Our target was a 5-formyltetrahydrofolate cyclo-ligase, an enzyme of folate metabolism, from Bacteroidota.

Target sequence: MISIDEQKKKLRKEIRNLKKQQTQEQKETASASIIESIEKHSFFKNAETVMVYWSMADEVITHEAIQKWHMEKRIILPCVKGDILELREYTGIDSMKEGDFFKILEPQGPLFTELNELDLIIVPGVAFDINNNRMGRGKAYYDGLLKTTNAFKLGICFDFQLLENIPADSHDIPMDGIISDRRATIIP

The site combined helices, strands and loops. One part was rich in lysine and arginine, while the rest mixed hydrophobic side chains with polar and charged ones. Against it we had a minibinder of 66 residues, which met the target mainly through its second helix.

Starting binder sequence: QFYKFNLGNPTPAEEQLYDIYLSMQELRAQLAAAKARGDDEDLEYEIEDALSRFEGDYYAAMYAVF

Predicted complex (target, then binder):
């Protein structure tokens, strides 16, 4: 019997291999379907302040959605600073600039500190399951934020990342719902 | 294929895209070296994650140029 940590490591490797099999067109098509699904829900329509990640190439694509949503909603982006997650308001594409150390695009808008004003948090993950458990990349950046907010917690992923069961421990924070390009777990 | 950059006076968007591209090329070289050594799978994954971040930024920035 292997440990929870070994099970997580094995699953991260499996998901990494599945991600390598996706084409850009498949990612674009699946991502568009996921964004359309989000936009139909009342938790999104009623949300004034939405936190959403700026996607990496192997994640559900969020860049165009952020630019669209910004026109009608207050959009908050996470920015990793050392061991903590800093939150900043997205004020347009000109507010995305090279960071200090890796020259990646980082949000440069105003620091956002009013966590009680978040209505919705859209988060990535390596894997999710049908019981709303989430497994991240292993850096624990979201865990503290997810514990401290009353926002609706929405996980989004490609459908192959949504499993029947994933390894989970008592420190992992469950989602309020998960949407993939084929399914949703949205439970009132 | 040449991406129709203005060779004389790049726009700020073209400069940003080029800087991201250079970072991607450096990470690709680091990944190839790490794979050739084959003795640190965690390092390979870290480099792949960094590359994925830059590739996402490149994709997003491309619309400002093309």
């Amino acid at each position: 019997m292997i440990s929870i940590d070994e099970q997580k490591k094995k699953l991260r490797k499996e998901i990494r291999n599945l991600k390598k099999q996706q084409t850009q067109e498949q990612k674009e098509t699946a991502s568009a379907s996921i964004i359309e699904s989000i936009e139909k829900h009342s938790f999104f329509k009623n949300a004034e302040t939405v936190m959403v990640y700026w996607s990496m190439a192997d994640e559900v694509i969020t860049h165009e959605a952020i630019q669209k949503w910004h026109m009608e909603k207050r959009i908050i982006l996470p920015c990793v600073k050392g061991d903590i997650l800093e939150l900043r308001e997205y004020t347009g594409i000109d507010s995305m600039k090279e960071g200090d150390f890796f020259k990646i695009l980082e949000p440069q808008g105003p620091l956002f500190t009013e966590l009680n004003e978040l209505d919705l948090i859209i988060v990535p993950g390596v894997a999710f399951d049908i019981n709303n458990n989430r497994m991240g990349r292993g850096k624990a950046y979201y865990d503290g934020l997810l514990k401290t907010t009353n926002a609706f917690k929405l996980g989004i992923c490609f459908d192959f990342q949504l499993l029947e069961n994933i390894p989970a421990d008592s420190h992992d924070i469950p989602m309020d719902g998960i949407i993939s390009d084929r399914r949703a777990t949205i439970i009132p | 294929q040449f991406y129709k950059f203005n060779l004389g006076n790049p726009t700020p968007a073209e400069e940003q895209l080029y800087d991201i591209y250079l970072s991607m090329q450096e990470l690709r070289a680091q990944l190839a070296a790490a794979k050739a050594r084959g003795d640190d799978e965690d390092l390979e994954y870290e480099i792949e994650d960094a590359l994925s971040r830059f590739e996402g930024d490149y994709y997003a920035a491309m619309y400002a140029v093309f």

Every structure and binding effect here was predicted by computation, and none was measured in a laboratory. Each trial made one substitution in the best design so far, the incumbent, and was judged against it.

## Trial 1: Tyr45Asp

We began on the binder's second helix with Tyr45Asp, which was predicted to impair binding severely. The tyrosine had rested against the target's Arg16, and you might think an aspartate would suit that positive neighbour. Yet the variant could not be placed reliably on the target. Perhaps a short, charged side chain was a poor replacement for a packing surface. Tyr45 stayed.

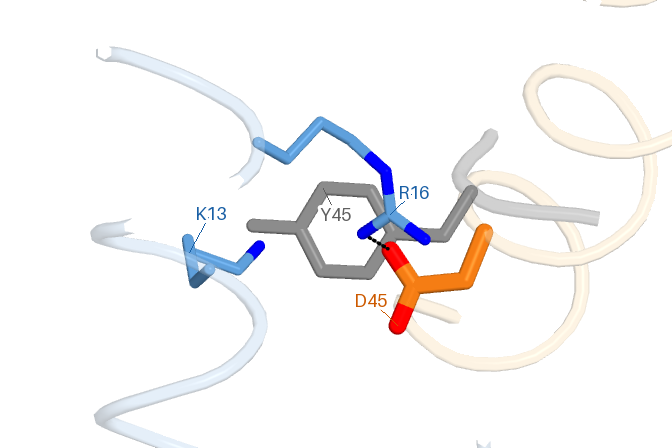
Tyr45Asp beside the target's Lys13 and Arg16, with the old side chain in gray, the new one in orange and target residues in blue. Only one of the repeated predictions is pictured each time, with dashes for its possible hydrogen bonds; the text counts only contacts that most of the models share.

## Trial 2: Tyr45Gln

Tyr45Gln was also expected to hurt, though less. Glutamine is neutral and longer than aspartate, but again no dependable arrangement of the complex emerged, so we had no new contacts to inspect. A polar amide may have been ill suited to lying along the target's Arg16. We kept the starting design.

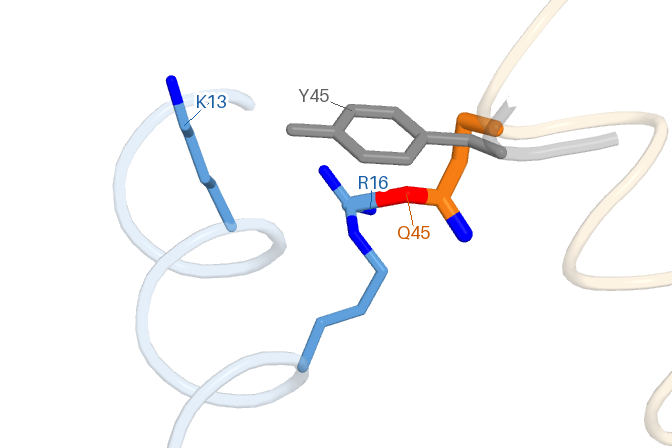
Tyr45Gln with the target's Lys13 and Arg16.

## Trial 3: Ala64Leu

With Ala64Leu, near the end of the second helix, the modelled interface improved. Alanine had made no consistent contact, whereas leucine reached the target's His63, Gln67 and Ile93. The longer hydrophobic side chain probably covered surface that a methyl group could not. Although the binder's Gln16 lost its packing against the target's Leu105, this variant became the incumbent.

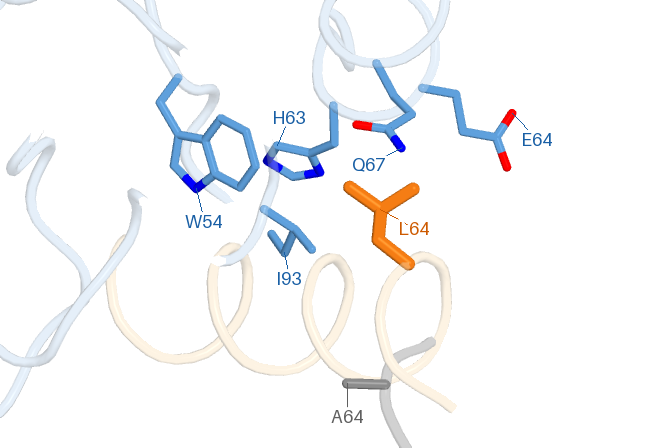
Ala64Leu among the target's Trp54, His63, Glu64, Gln67 and Ile93, with the old binder superimposed on the new pose.

## Trial 4: Tyr63Lys

Next door, Tyr63Lys was predicted to be advantageous. Tyrosine had only grazed the target's Glu64, and lysine settled against it. A flexible, positive side chain plausibly suited that acidic neighbour, although no salt bridge appeared. The binder's Leu64 also gained contact with Glu64, while its Phe54 lost contact with the target's Phe102. We carried Lys63 forward with Leu64.

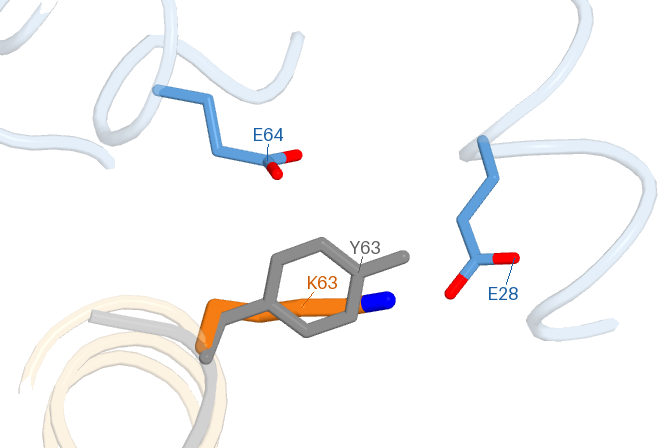
Tyr63Lys near the target's Glu28 and Glu64.

## Trial 5: Gln16Asn

On the first helix, Gln16Asn made the modelled interface deteriorate sharply. In the incumbent, the glutamine had merely brushed the target's Lys97, Glu98 and Leu105, yet shortening it by one methylene left the binder's placement uncertain. Such light contacts did not explain so large an effect. Gln16 was retained.

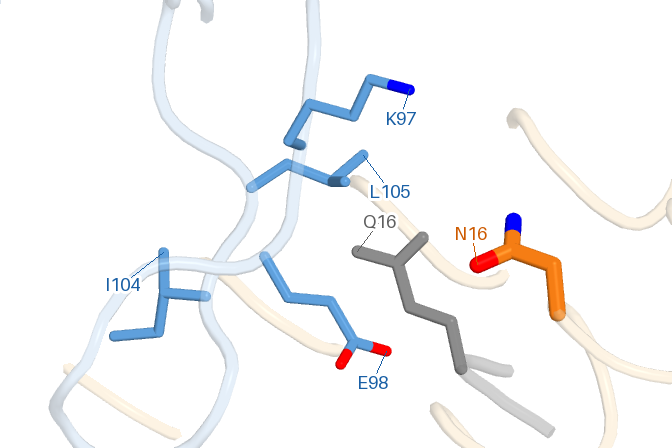
Gln16Asn with the target's Lys97, Glu98, Ile104 and Leu105.

## Trial 6: Ala60Leu

Back on the second helix, Ala60Leu was predicted to be very damaging. Alanine had fitted against the target's Trp54 and His63, and leucine kept only Trp54. The binder's Tyr59 also lost the target's Ile61, and its Leu64 lost the target's His63 and Glu64.

There were gains, with the binder's Asp49 touching the target's Met56 and its Lys63 forming a salt bridge to Glu64, but they did not compensate. The likely reading was that alanine already filled the space, so extra bulk displaced its neighbours. Ala60 stayed.

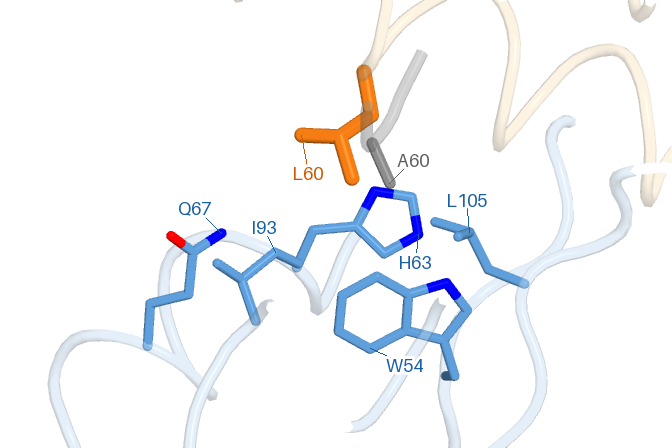
Ala60Leu amid the target's Trp54, His63, Gln67, Ile93 and Leu105.

## Trial 7: Tyr59Trp

Tyr59Trp, one residue earlier, was predicted to impair binding. Tyrosine had lain against the target's Gln24, Glu28 and Ile61 and hydrogen-bonded to Glu28. Tryptophan still touched Gln24 and Glu28 but gave up both Ile61 and the hydrogen bond. Its larger ring apparently could not reproduce the fit of tyrosine and its hydroxyl, and the incumbent stood.

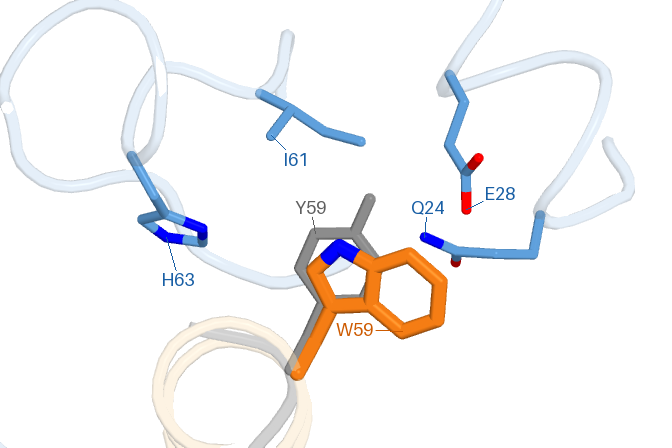
Tyr59Trp with the target's Gln24, Glu28, Ile61 and His63.

## Trial 8: Glu41Lys

Early in the second helix, the charge reversal Glu41Lys was expected to hurt badly. Glutamate had formed a salt bridge with the target's Lys13, and the variant had no trustworthy bound structure. Presumably an attraction had given way to repulsion from this basic part of the target. We kept Glu41.

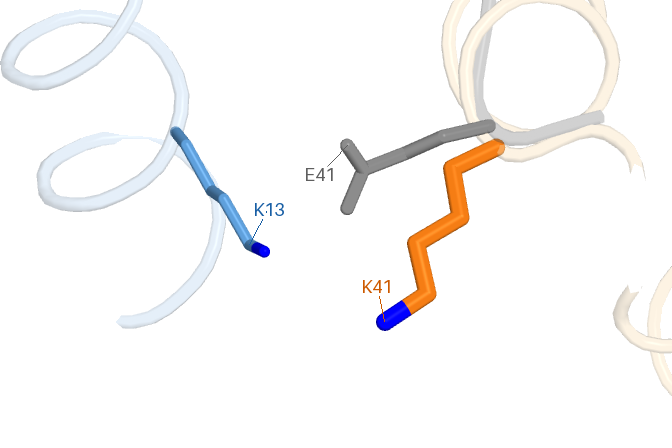
Glu41Lys near the target's Lys13, with the variant superimposed on the earlier design's pose.

## Trial 9: Tyr45Phe

Tyr45Phe removed a hydroxyl group, and the modelled interface deteriorated greatly. Phenylalanine preserved the packing against the target's Arg16 and added Lys13. Farther away, the binder's Phe54 regained the target's Phe102, while its Leu64 lost the target's Gln67. These modest shifts offered no clear explanation for the size of the setback, and the substitution was dropped.

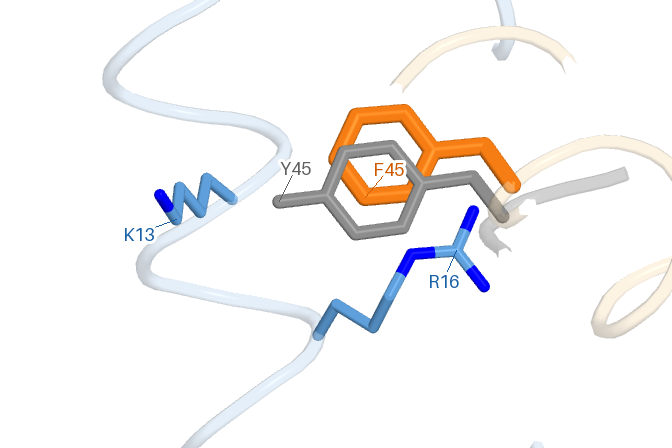
Tyr45Phe beside the target's Lys13 and Arg16.

## Trial 10: Glu41Trp

Glu41Trp was predicted to be highly damaging. A bulky, neutral ring could not replace the salt bridge to the target's Lys13, and the binder found no reliable placement. Taken with Glu41Lys, this suggested that the negative charge itself mattered, beyond simply avoiding repulsion. The incumbent was unchanged.

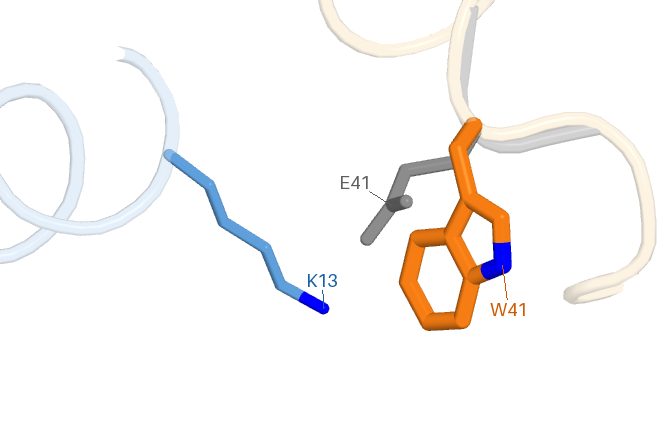
Glu41Trp near the target's Lys13, with the variant overlaid on the earlier design's pose.

## Trial 11: Ala61Leu

Late in the second helix, Ala61Leu was predicted to improve binding. Alanine had lacked a stable partner, while leucine nestled against the target's Ile93 and Leu105. The binder's Gln16 also gained a hydrogen bond to the backbone of the target's Met96. As at binder position 64, there seemed to be hydrophobic surface within reach of a longer side chain. Leu61 joined Lys63 and Leu64 in the incumbent.

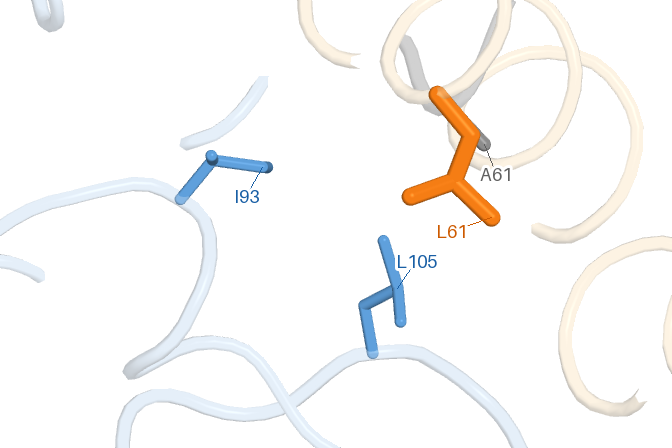
Ala61Leu with the target's Ile93 and Leu105.

## Trial 12: Tyr45Phe with Leu61

Tyr45Phe came up again in the new incumbent, and this time it was predicted to be tolerated, with little change either way. Phenylalanine again kept the target's Arg16 and added Lys13, and the binder's Glu41 now packed against Lys13 too. The contrast with trial 9 may have reflected the Leu61 background, though the local contacts did not show how. With no clear gain, Tyr45 remained.

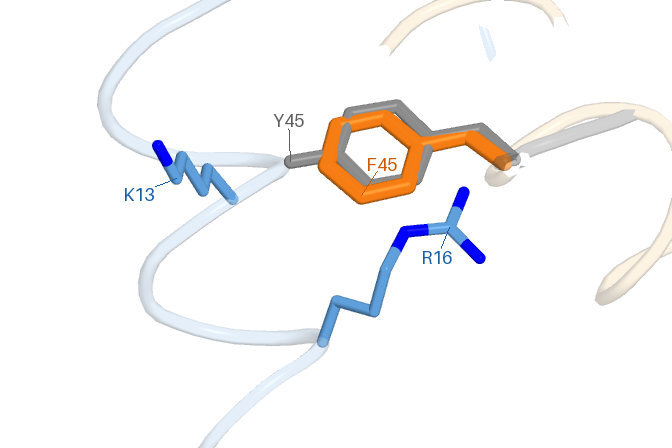
Tyr45Phe in the Leu61 design, beside the target's Lys13 and Arg16.

## Trial 13: Gly56Ile

Gly56Ile, within the second helix, was expected to hurt severely. Glycine had sat just within reach of the target's Ser55, Met56, Ala57 and His63. With isoleucine, no convincing complex emerged. Glycine's lack of a side chain probably let the helix approach the target's loop closely, leaving no room for a branched replacement. We kept Gly56.

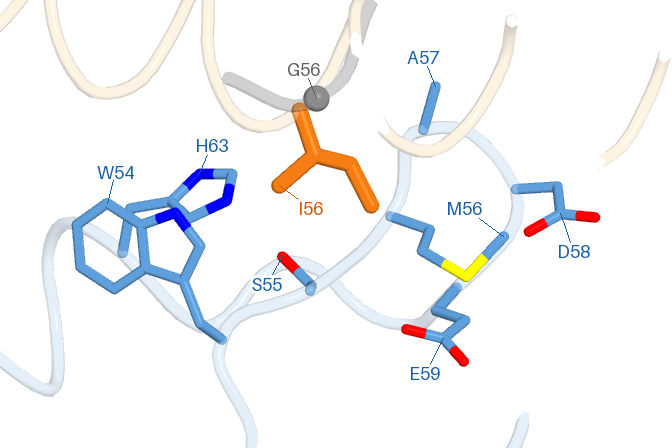
Gly56Ile by the target's Trp54 through Glu59 and His63, with the variant overlaid on the earlier design's pose.

## Trial 14: Tyr45Val

Tyr45Val left the modelled interface about as good as before. Valine took over the packing against the target's Arg16, and the binder's Glu41 added packing against the target's Lys13. In this background, then, an aromatic ring seemed dispensable. Nonpolar surface may have sufficed, but aspartate and glutamine had been tried only in the starting design, so the comparison was imperfect. The incumbent held its place.

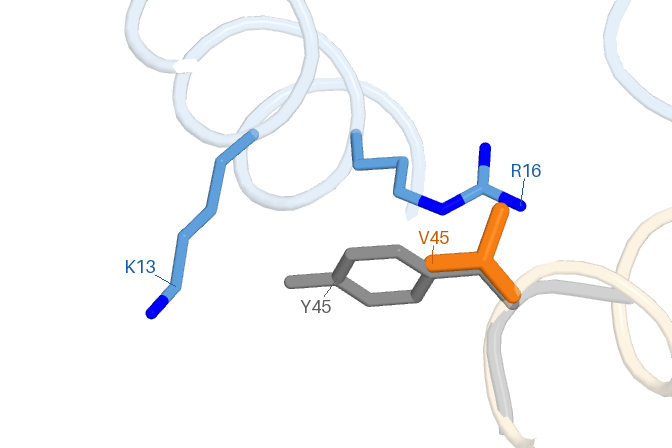
Tyr45Val with the target's Lys13 and Arg16.

## Trial 15: Leu64Gly

Leu64Gly was predicted to impair binding heavily. Leucine had touched the target's His63, Glu64, Gln67 and Ile93, and glycine held on to none of them. The binder's Leu61 also lost Ile93, its Ile20 lost the target's Leu105, and its Gln16 lost the hydrogen bond to the target's Met96, although its Glu41 gained packing against the target's Lys13.

The missing side chain was the likeliest cause, and glycine may also have loosened the end of the helix. Leu64 stayed.

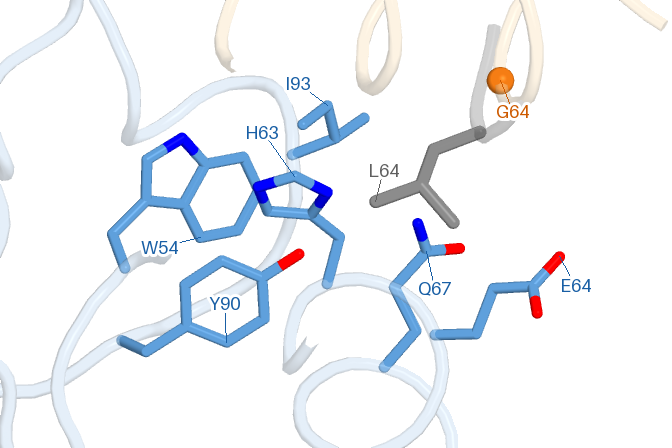
Leu64Gly among the target's Trp54, His63, Glu64, Gln67, Tyr90 and Ile93.

## Trial 16: Ile20Tyr

With Ile20Tyr, on the first helix, the modelled interface deteriorated. Isoleucine had leaned on the target's Leu105. Tyrosine instead lay against the target's Glu98 and hydrogen-bonded to the backbone at Lys103 and Leu105, and the binder's Asp19 was no longer close to the like-charged Glu98.

However, the binder's Gln16 and Arg53 lost their hydrogen bonds to the target's backbone at Met96 and Leu105, respectively. The new interactions apparently did not repay those they displaced, and we kept Ile20.

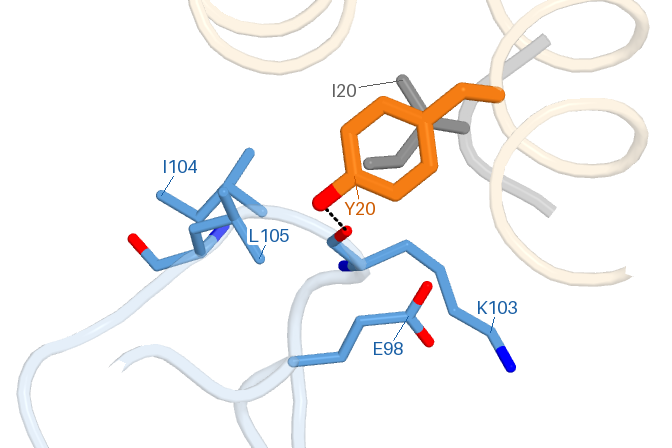
Ile20Tyr with the target's Glu98, Lys103, Ile104 and Leu105.

## Trial 17: Lys63Asp

Lys63Asp was predicted to be damaging. Like lysine, aspartate touched the target's Glu64, but it brought negative charges together. The binder's Tyr59 also lost its hydrogen bond to the target's Glu28 and its packing against Glu28 and Ile61. Repulsion may have shifted this end of the helix. Lys63 was retained.

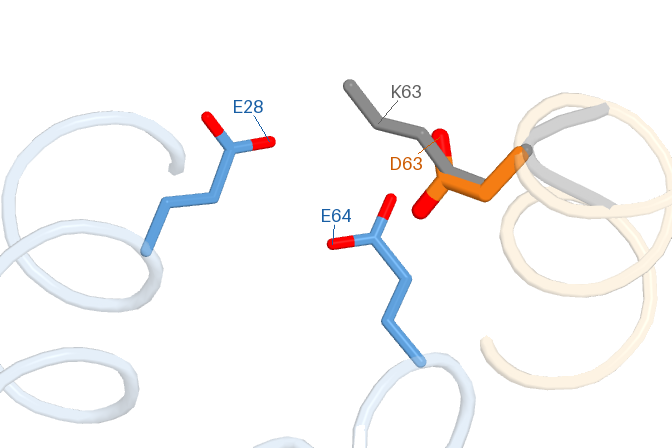
Lys63Asp near the target's Glu28 and Glu64.

## The resulting design

The best design overall came from trial 11 and carried Ala61Leu, Tyr63Lys and Ala64Leu. It was predicted to bind far better than the start, and its interface was modelled with confidence.

Final binder sequence: QFYKFNLGNPTPAEEQLYDIYLSMQELRAQLAAAKARGDDEDLEYEIEDALSRFEGDYYALMKLVF

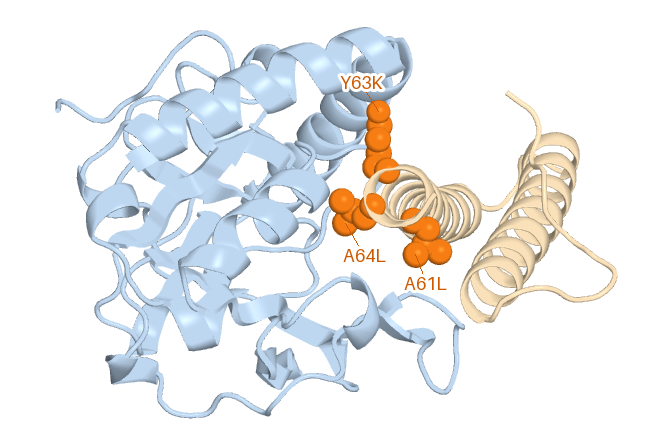
The whole final complex, with the target in pale blue, the binder in pale orange and the side chains from Ala61Leu, Tyr63Lys and Ala64Leu as orange spheres.

So what did this target want? The predictions favored complementary charges at the two ends of the binder's second helix: glutamate at position 41 for the target's Lys13, and lysine at 63 for the target's Glu64. Between them, the binder's Glu48 and Asp49 formed salt bridges with the basic patch, and its Ser52, Arg53, Phe54 and Asp57 engaged the target's loops, though no trial tested those residues.

They also favored leucine at binder positions 61 and 64, around the target's Ile93, and tyrosine at 59, hydrogen-bonded to the target's Glu28. On the first helix, they preferred glutamine at 16 and hydrophobic isoleucine at 20. At position 45, tyrosine was the dependable partner for the target's Arg16, with phenylalanine and valine matching it in the design that carried Leu61.

Finally, the predictions argued against removing the acid at binder position 41, placing an acid at 63, using aspartate or glutamine at 45, or stripping the side chain from 64. They favored keeping Gly56 and Ala60 small, where the helix already lay close to the target.